Antibody Fv designs against a bacterial polymerase beta nucleotidyltransferase domain-containing protein

The starting design is an Fv that sits mainly on the target's helices, using both its heavy chain (HC) and light chain (LC).

Starting design: VH: QVQLVQSGPEVKKPGTSMKISCKASGFIFSINDMQWVRQARGQRLEWIGWIDPKDGDTNYAQKFQERVTITRDMSTSTAYMELSSLRSEDTAVYYCAADKDEGVAFAYWGQGTLVTVSS VL: DIQMTQSPSSLSASVGDRVTITCRASQSVRPALNWYQQKPGRAPKLLIYAASSLQSGVPSRFSGSGSGTDFTLTISSLQPEDFATYYCQQVKSLPLTFGQGTKLEIK

Target: MVKAEIESVVKRYISVLKETGFTIDHAYIYGSCARGDNSSDSDIDIMLVSDMFDTDDDGILSSPWLYTVKVDHRIEPVAVGSRRFKSDTGSPLIEIVKKEGVKIM

Computed backbone of the complex, before any changes:
């Protein structure tokens, strides 16, 4: 179960991204924060799912990293296209998120 | 087209304060964090802090925490940076800078303000 | 604080050369790293953001690579106007920190 402090931080991050023009369709917390065994120093692992990330453009895929420090430096975003999230059976990380991720939006 | 225009150069005595303005035009001021950075002659760039213009919240580098105040005036789209208890090592060019939005890739820079601290 | 160390501190090269400048972080900054160009008496200019993304209006001869602690700025064919000092900046955690700079001189 995700701790309330972590959920609040993640929601604030997604709000910042939306205000800057990101179209975030779904977001998942995974890793120790999703399991509830995180410490105060743990990374906050987030998968961001959007049609805008159905691209090979590293600039687009890396751009969420420009906004983490404004919210919380522990945030570690991974950007995944909606099409890839739905249909890619070859990504261990996507499969873990589908199994164990906590959907925050 | 975005412009950041800073106030002019200053000569100050040790122990006094200085305050620099940075007027923004060509974007929506309420979205862009305003950054302050300085550079002493021949030295690296040094981040001082930022202000979120929406709510006036600030973040300062610990080195400056006790001496710096960053503020803004929404009605004039102007940010200010005040540094107190000036020392000779505060002699530098001071810049305001901003990302195109709420991020931290400084695409826009003011022209710089030379502050000289000498007795 | 995350320390940023650039290498080399200065270099000389000829027009047309391929130039590489490195930046090392004292701990991982992921791709949260920017590159700036600064000419004497002028404000810095953003070249590369998020390690590898080219800023609008920057010539395509500039490229960035790396992730984690080791980053590289490359100029594929040096031009006379590229004579400047180059800085990396990490934006992963506060305080935001810059490298010491690499001065690029034309032979």
């Amino acid at each position: 179960m995700v701790k309330a402090e972590i959920e609040s931080v993640v929601k604030r991050y997604i709000s910042v991204l939306k205000e800057t023009g990101f179209t975030i369709d779904h977001a998942y917390i995974y890793g120790s924060c999703a399991r509830g065994d995180n410490s105060s120093d743990s990374d906050i692992d987030i998968m961001l799912v959007s049609d805008m990330f159905d691209t090979d453009d590293d600039g687009i895929l890396s751009s969420p990293w420009l906004y983490t420090v404004k919210v919380d430096h522990r945030i570690e975003p991974v950007a995944v296209g909606s099409r890839r999230f739905k249909s890619d059976t070859g990504s261990p990380l996507i499969e873990i998120v589908k199994k164990e991720g906590v959907k925050i939006m | 087209q975005v412009q950041l225009v800073q106030s002019g150069p200053e000569v100050k005595k040790p122990g006094t304060s200085m305050k620099i303005s940075c007027k923004a035009s060509g974007f929506i001021f309420s979205i862009n964090d305003m950054q302050w950075v300085r550079q002493a002659r021949g030295q690296r760039l040094e981040w001082i802090g930022w202000i979120d213009p929406k709510d006036g919240d600030t973040n300062y580098a610990q080195k400056f925490q006790e001496r710096v105040t960053i503020t803004r005036d929404m009605s004039t789209s102007t940010a200010y940076m005040e540094l107190s208890s000036l020392r000779s090592e505060d002699t530098a060019v001071y810049y305001c800078a901003a990302d195109k939005d709420e991020g931290v890739a400084f695409a826009y820079w003011g022209q710089g303000t030379l502050v000289t601290v000498s007795s | 604080d995350i320390q940023m160390t650039q290498s080399p501190s200065s270099l000389s090269a000829s027009v047309g050369d391929r130039v590489t400048i490195t930046c090392r972080a004292s701990q991982s900054v992921r791709p949260a790293l920017n590159w700036y160009q600064q000419k004497p008496g002028r404000a810095p200019k953003l070249l590369i953001y998020a390690a590898s993304s080219l800023q609008s209006g920057v010539p395509s001869r500039f490229s960035g690579s790396g992730s984690g602690t080791d980053f590289t700025l490359t100029i594929s064919s040096l031009q006379p106007e590229d004579f400047a000092t180059y800085y990396c900046q990490q934006v992963k955690s506060l305080p935001l920190t810059f490298g010491q700079g690499t001065k690029l001189e034309i032979k």

All structures and outcomes here come from computation, not experiment. Numbering is sequential along each chain, without an antibody scheme, and residues lacking an HC or LC label are the target's.

HC D33, HC D52 and HC E102 form salt bridges with K70. HC V104 lies against L66 and V69, while LC R30 and LC K92 rest on W65 and pair with E76. This design is the first incumbent, the running best from which each new design is made.

1. HC D33I, LC S93G and LC L94E replace a salt bridge to K70 and contacts with H73 and V69, respectively. Once they are adopted, the Fv is predicted to bind far more loosely. No reliable pose emerges. Losing the bridge or putting an acid beside nonpolar V69 could be responsible.

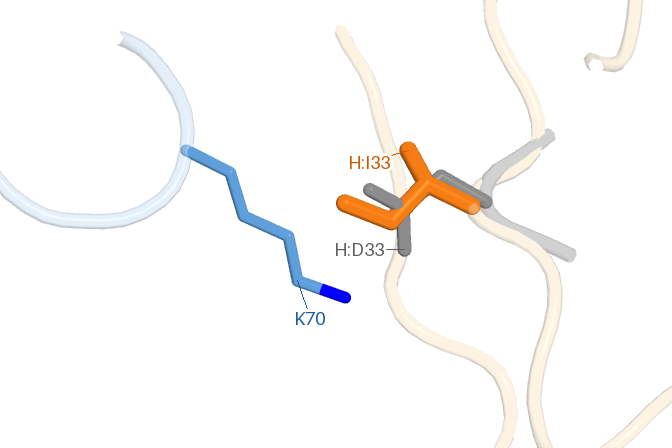
HC D33I overlaid on the earlier pose near K70, with the old side chain gray, the new orange and the target blue. Here and below, any dashes link polar atoms that lie close in one sampled model; a bond that most other predictions lack is treated as absent in the text.

2. HC E102I replaces a glutamate that touches V16 and T20 and pairs with K70, but lies near acidic E19. Predicted affinity is higher, and this design becomes the incumbent. Isoleucine contacts V16, T20, Y67 and K70. Relief of charge repulsion, perhaps with the added packing, seems to outweigh the lost bridge.

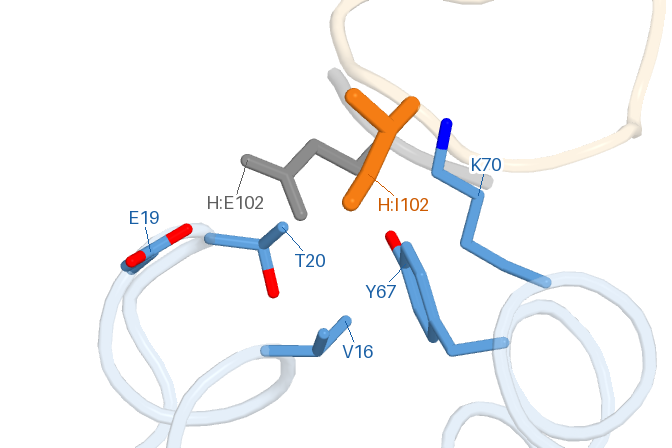
HC E102I among V16, E19, T20, Y67 and K70.

3. LC A50Q and LC S53R change an alanine against S62 and a serine hydrogen-bonded to the G59 backbone. The pair seems to hurt modelled binding badly. Glutamine bonds to G59 and S62 and touches L66, while arginine only grazes G59. HC D52 loses K70 and HC D101 its Y67 bond, suggesting that the longer side chains unsettle the heavy chain.

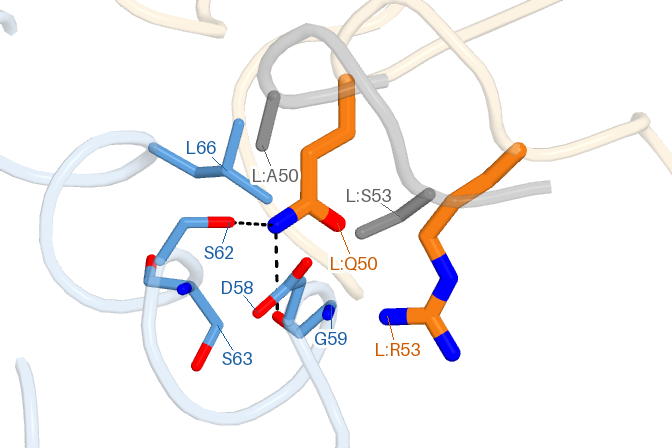
LC A50Q and LC S53R near G59, S62 and L66.

4. HC F106M, at a position with no stable target contact, accompanies LC A50Q beside S62. With both in place, the Fv is expected to bind more loosely. Methionine also makes no lasting contact. Glutamine reaches the S62 backbone and L66, but the same heavy-chain bonds disappear, which may explain the decline.

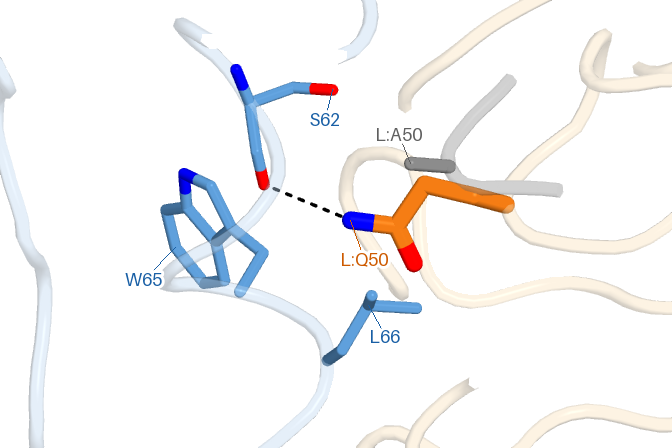
LC A50Q beside S62, W65 and L66.

5. LC S53R alone replaces the serine bonded to the G59 backbone. Computed affinity is far lower than the incumbent's. Arginine leans on G59 without that bond, and packing on Y67, L66 and E76 thins elsewhere. A short hydrogen-bond donor apparently fits this close approach better.

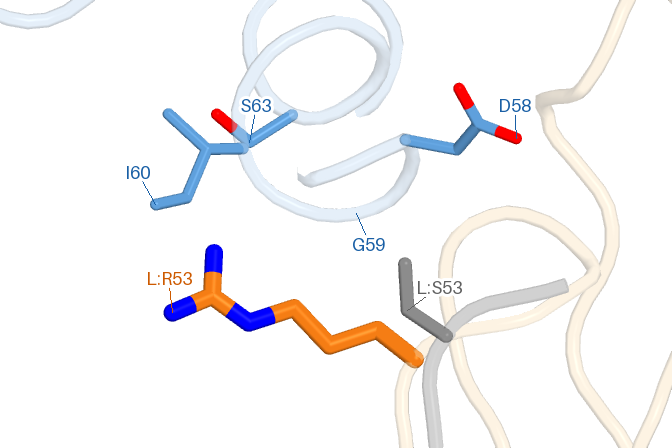
LC S53R near D58, G59 and S63.

6. HC D101N alters an aspartate that touches T20 and bonds to Y67, while LC A50Q and LC S53R alter the contacts with S62 and G59. The combination seems to hurt predicted binding severely. The pose shifts: arginine pairs with D57, glutamine bonds to G59, and asparagine scarcely reaches T20 or Y67. The new salt bridge evidently cannot offset the disruption.

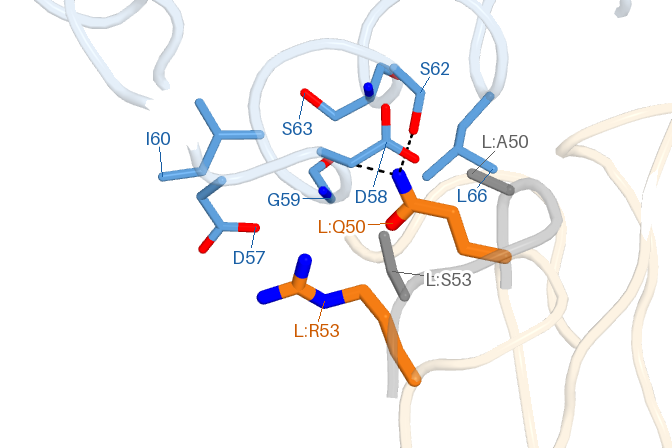
LC A50Q and LC S53R with D57, G59, S62 and L66.

7. HC D101N and LC A50Q change the aspartate at T20 and Y67 and the alanine at S62. Once they are made, the Fv is predicted to bind far more loosely. The pose is too uncertain for contacts to explain why.

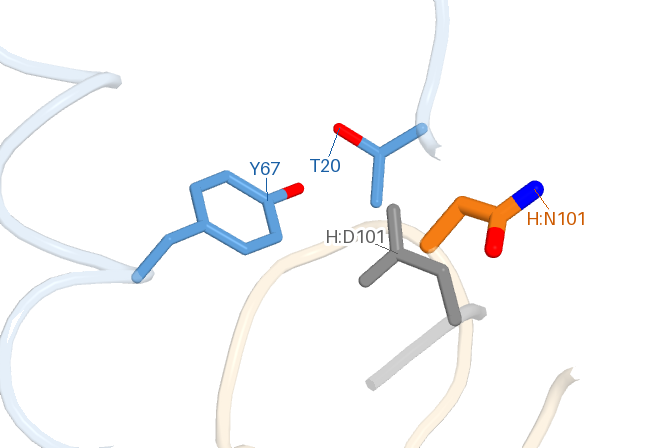
HC D101N near T20 and Y67.

8. LC A32L and LC S93L enlarge an alanine that grazes W65 and a serine against H73. Predicted affinity is similar, so the incumbent stays. LC L32 packs against W65 and L66, and LC L93 retains H73. Lost heavy-chain bonds to K70 and Y67 may cancel the extra nonpolar contact.

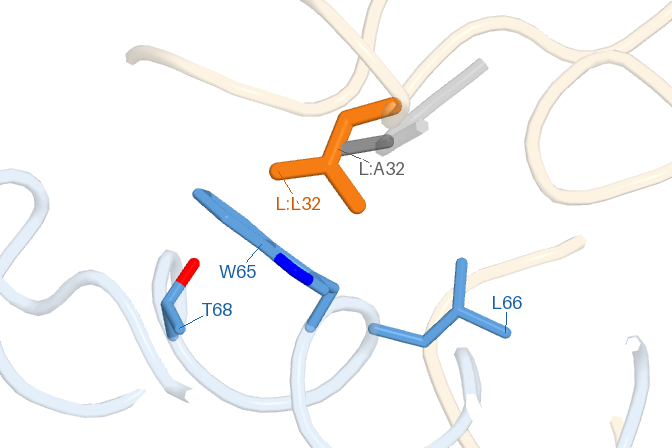
LC A32L beside W65, L66 and T68.

9. HC D101N alone neutralizes the aspartate contacting T20 and Y67. It seems to do nothing appreciable to modelled binding and is not kept. HC N101 and HC G103 make backbone hydrogen bonds with Y67, while some contacts with T20 and K70 lapse. The charge here appears dispensable, which points to LC A50Q, alone or in combination, in design 7.

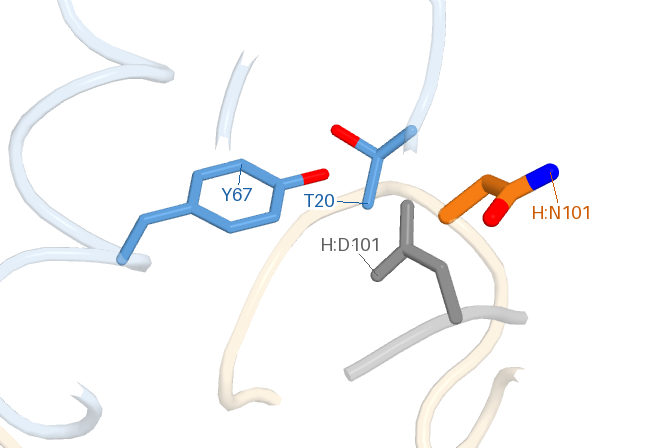
HC D101N near T20 and Y67, with the earlier binder overlaid on the new pose.

10. LC A32L and LC A50Q replace the alanines brushing W65 and touching S62. With both adopted, the Fv is expected to bind much more loosely. Leucine meets W65 and L66, glutamine bonds to S62 and also meets L66, and HC D101 loses T20 and Y67. Crowding around L66 is a plausible cause.

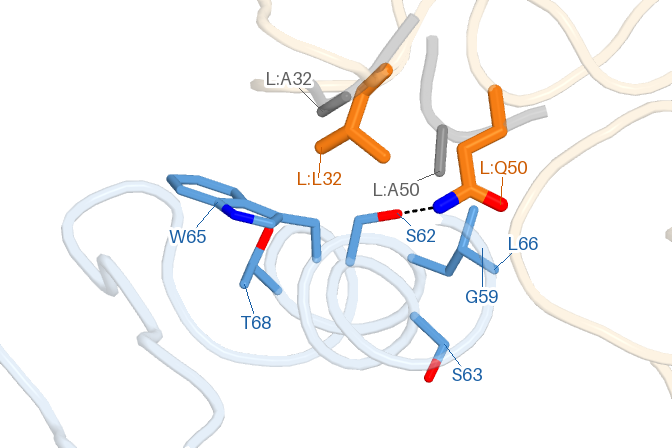
LC A50Q and LC A32L around S62, W65 and L66.

11. HC D52E lengthens an acid paired with K70, LC A50T changes the contact with S62, and LC V91F enlarges a valine that hardly reaches L66 and V69. Computed affinity is higher, and all three enter the incumbent. Glutamate keeps the bridge, threonine bonds to S62 and touches L66, and phenylalanine covers W65 and L66. Threonine may supply a bond without glutamine's length, though no substitution can take individual credit.

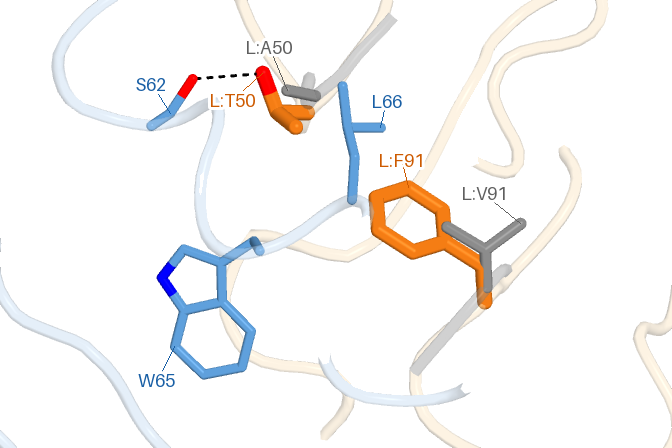
LC A50T and LC V91F with S62, W65 and L66.

12. HC D101N, LC T50Q and LC S93L replace residues bonded to Y67, bonded to S62 and resting on H73, respectively. Together they seem to hurt predicted binding greatly. Glutamine adds a G59 bond and leucine keeps H73, but asparagine only skims T20 and Y67, and HC E52 loses K70. Local gains again appear to come at the heavy chain's expense.

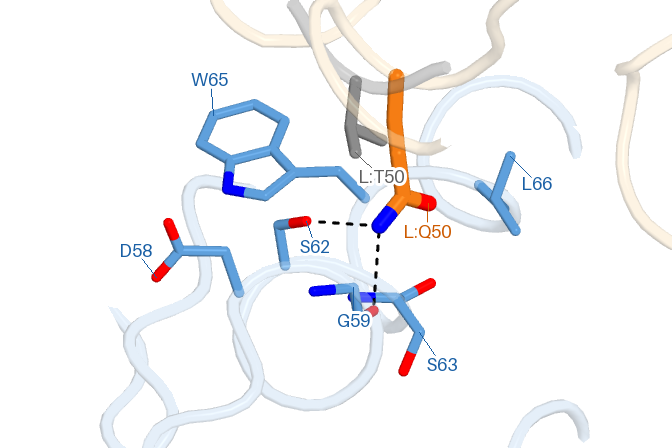
LC T50Q near G59, S62 and L66.

13. HC I102G removes a side chain against T20, Y67 and K70, and LC R30Y replaces an arginine that rests on W65 and pairs with E76. Once both are adopted, the Fv is predicted to bind more tightly, giving a new incumbent. Neither new residue makes much contact, and HC E52 loses its bridge. However, HC W50 regains V69, HC V104 regains L66, and HC D101 switches to a backbone bond with Y67. Glycine may let the loop settle, but its effect is not isolated.

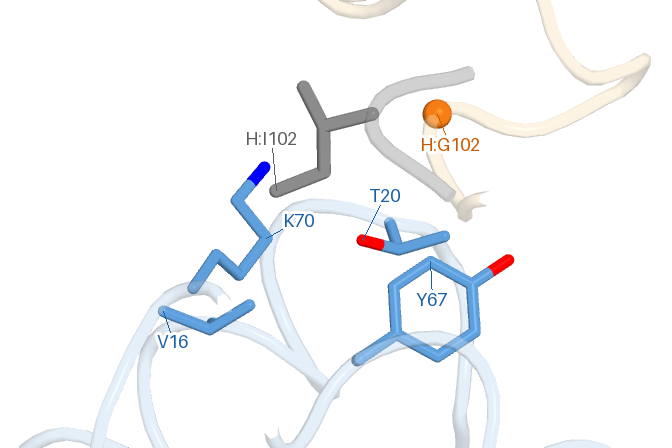
HC I102G near V16, T20, Y67 and K70.

14. HC G102W, LC Y49H and LC L94F change a glycine skimming Y67 and K70, a tyrosine on G59 and a leucine on V69. Modelled affinity is far lower. Tryptophan reaches V16, Y67, K70 and V71, histidine grazes L66, and phenylalanine meets V69 and K70. The packing regained in design 13 is lost, possibly because the larger rings prop the interface open.

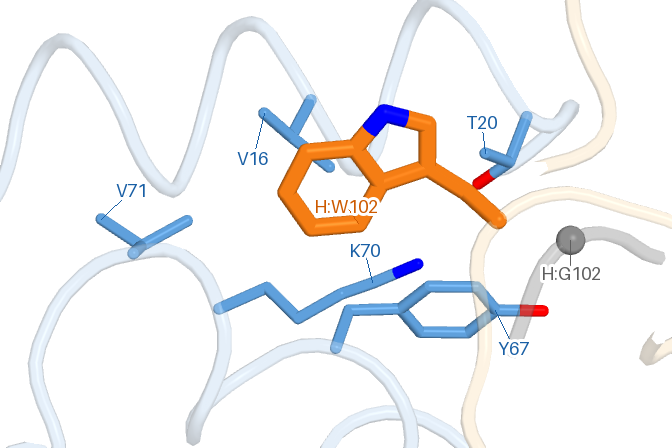
HC G102W among V16, Y67, K70 and V71.

15. LC F91V reverts the phenylalanine on W65 and L66. The change seems to do little to predicted binding, and phenylalanine stays. Valine only brushes V69 and LC K92 loses its E76 bridge, but LC L96 gains V69 and HC G102 a backbone bond with K70. These exchanges apparently balance.

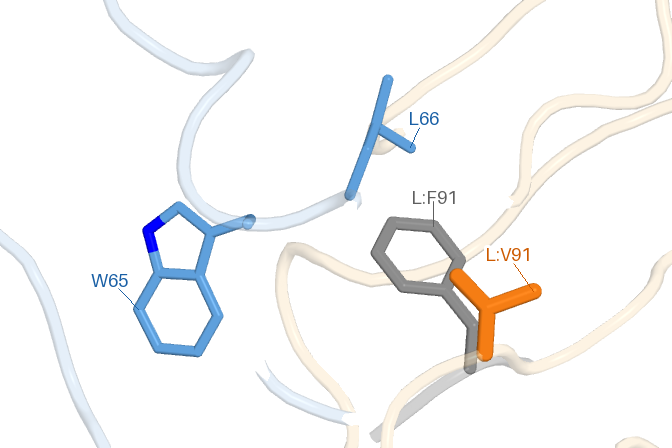
LC F91V beside W65 and L66.

16. HC N32D changes a residue without stable contact, HC D33Y replaces an acid paired with K70, and LC F91V removes the ring on W65 and L66. With all three, the Fv is expected to bind far more loosely. HC D32 remains unengaged, valine grazes V69, and tyrosine touches K70 without pairing its charge. Since LC F91V alone is tolerated, the lost bridge is the likeliest cause, though HC N32D may contribute.

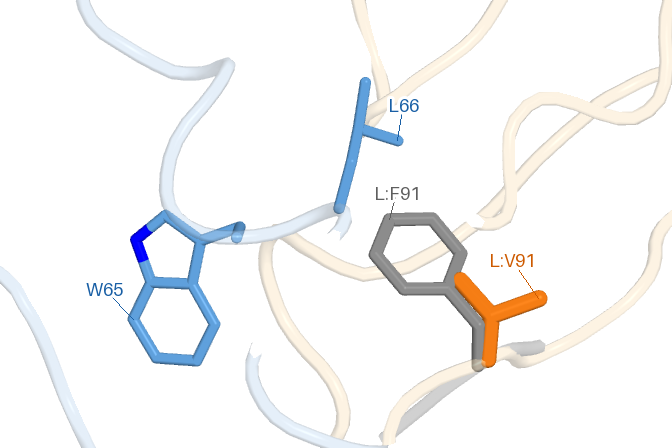
LC F91V with W65 and L66.

17. LC Y49I replaces the framework tyrosine against G59. Computed affinity is similar, and the incumbent is retained. Isoleucine contacts L66 instead, apparently an even trade.

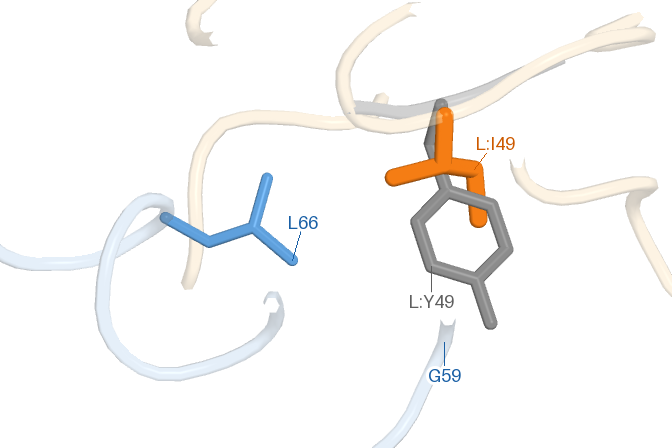
LC Y49I near G59 and L66.

18. HC G102L adds a side chain where glycine skims Y67 and K70. It seems to hurt modelled binding sharply. Leucine hardly reaches Y67, while HC W50 and HC V104 lose their packing on V69 and L66. Isoleucine's earlier advantage may therefore owe more to removing glutamate than to adding bulk.

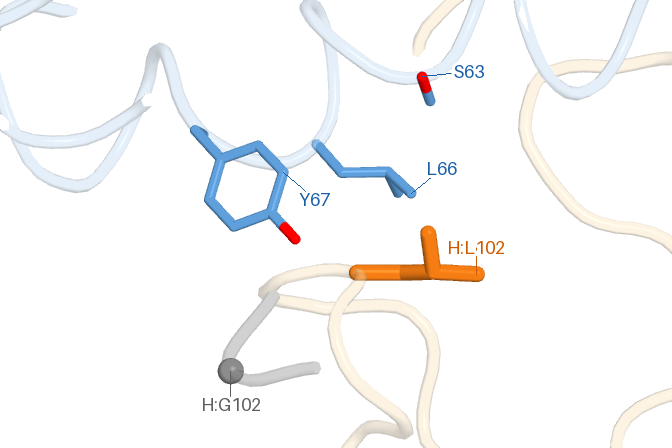
HC G102L near S63, L66 and Y67, with the earlier binder overlaid on the new pose.

Design 13 is the best overall, with a confidently modelled interface and predicted binding far better than the start's. It carries HC D52E, HC E102G, LC R30Y, LC A50T and LC V91F.

Final design: VH: QVQLVQSGPEVKKPGTSMKISCKASGFIFSINDMQWVRQARGQRLEWIGWIEPKDGDTNYAQKFQERVTITRDMSTSTAYMELSSLRSEDTAVYYCAADKDGGVAFAYWGQGTLVTVSS VL: DIQMTQSPSSLSASVGDRVTITCRASQSVYPALNWYQQKPGRAPKLLIYTASSLQSGVPSRFSGSGSGTDFTLTISSLQPEDFATYYCQQFKSLPLTFGQGTKLEIK

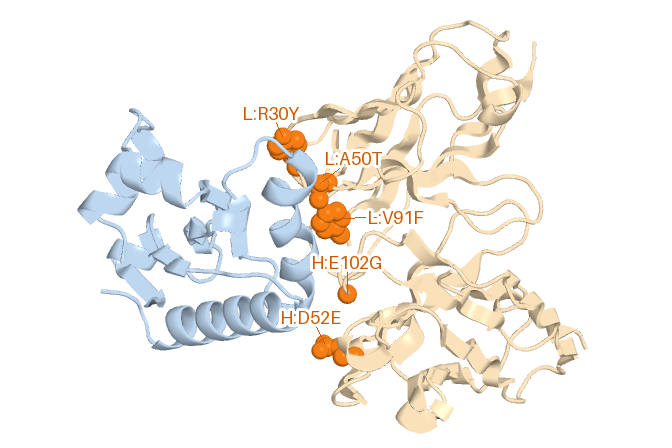
The final complex, with the target pale blue, the binder pale orange and side chains that differ from the start as orange spheres.

The predictions favor close nonpolar packing over W65, L66 and V69, supplied by HC W50, HC V104, HC A105, LC P31 and LC L94. Polar anchors accompany it: an acid at HC 33 for K70, backbone bonds from HC D101 to Y67 and HC V104 to L66, and LC K92 pairing with E76. Near G59 and S62 they favor short hydroxyl side chains, as in LC S53 and LC T50, and at HC 102 they favor glycine in the final setting. LC 91 tolerates phenylalanine or valine, and LC 49 tyrosine or isoleucine.

They disfavor arginine at LC 53, an acid at HC 102 near E19, and restoring bulk there once glycine is present. Glutamine at LC 50 and replacement of HC D33 also consistently accompany poorer predicted binding, although neither is tested alone. Extra contacts from a longer side chain seem to be worth little when the heavy chain loses its hold on L66, Y67, V69 or K70.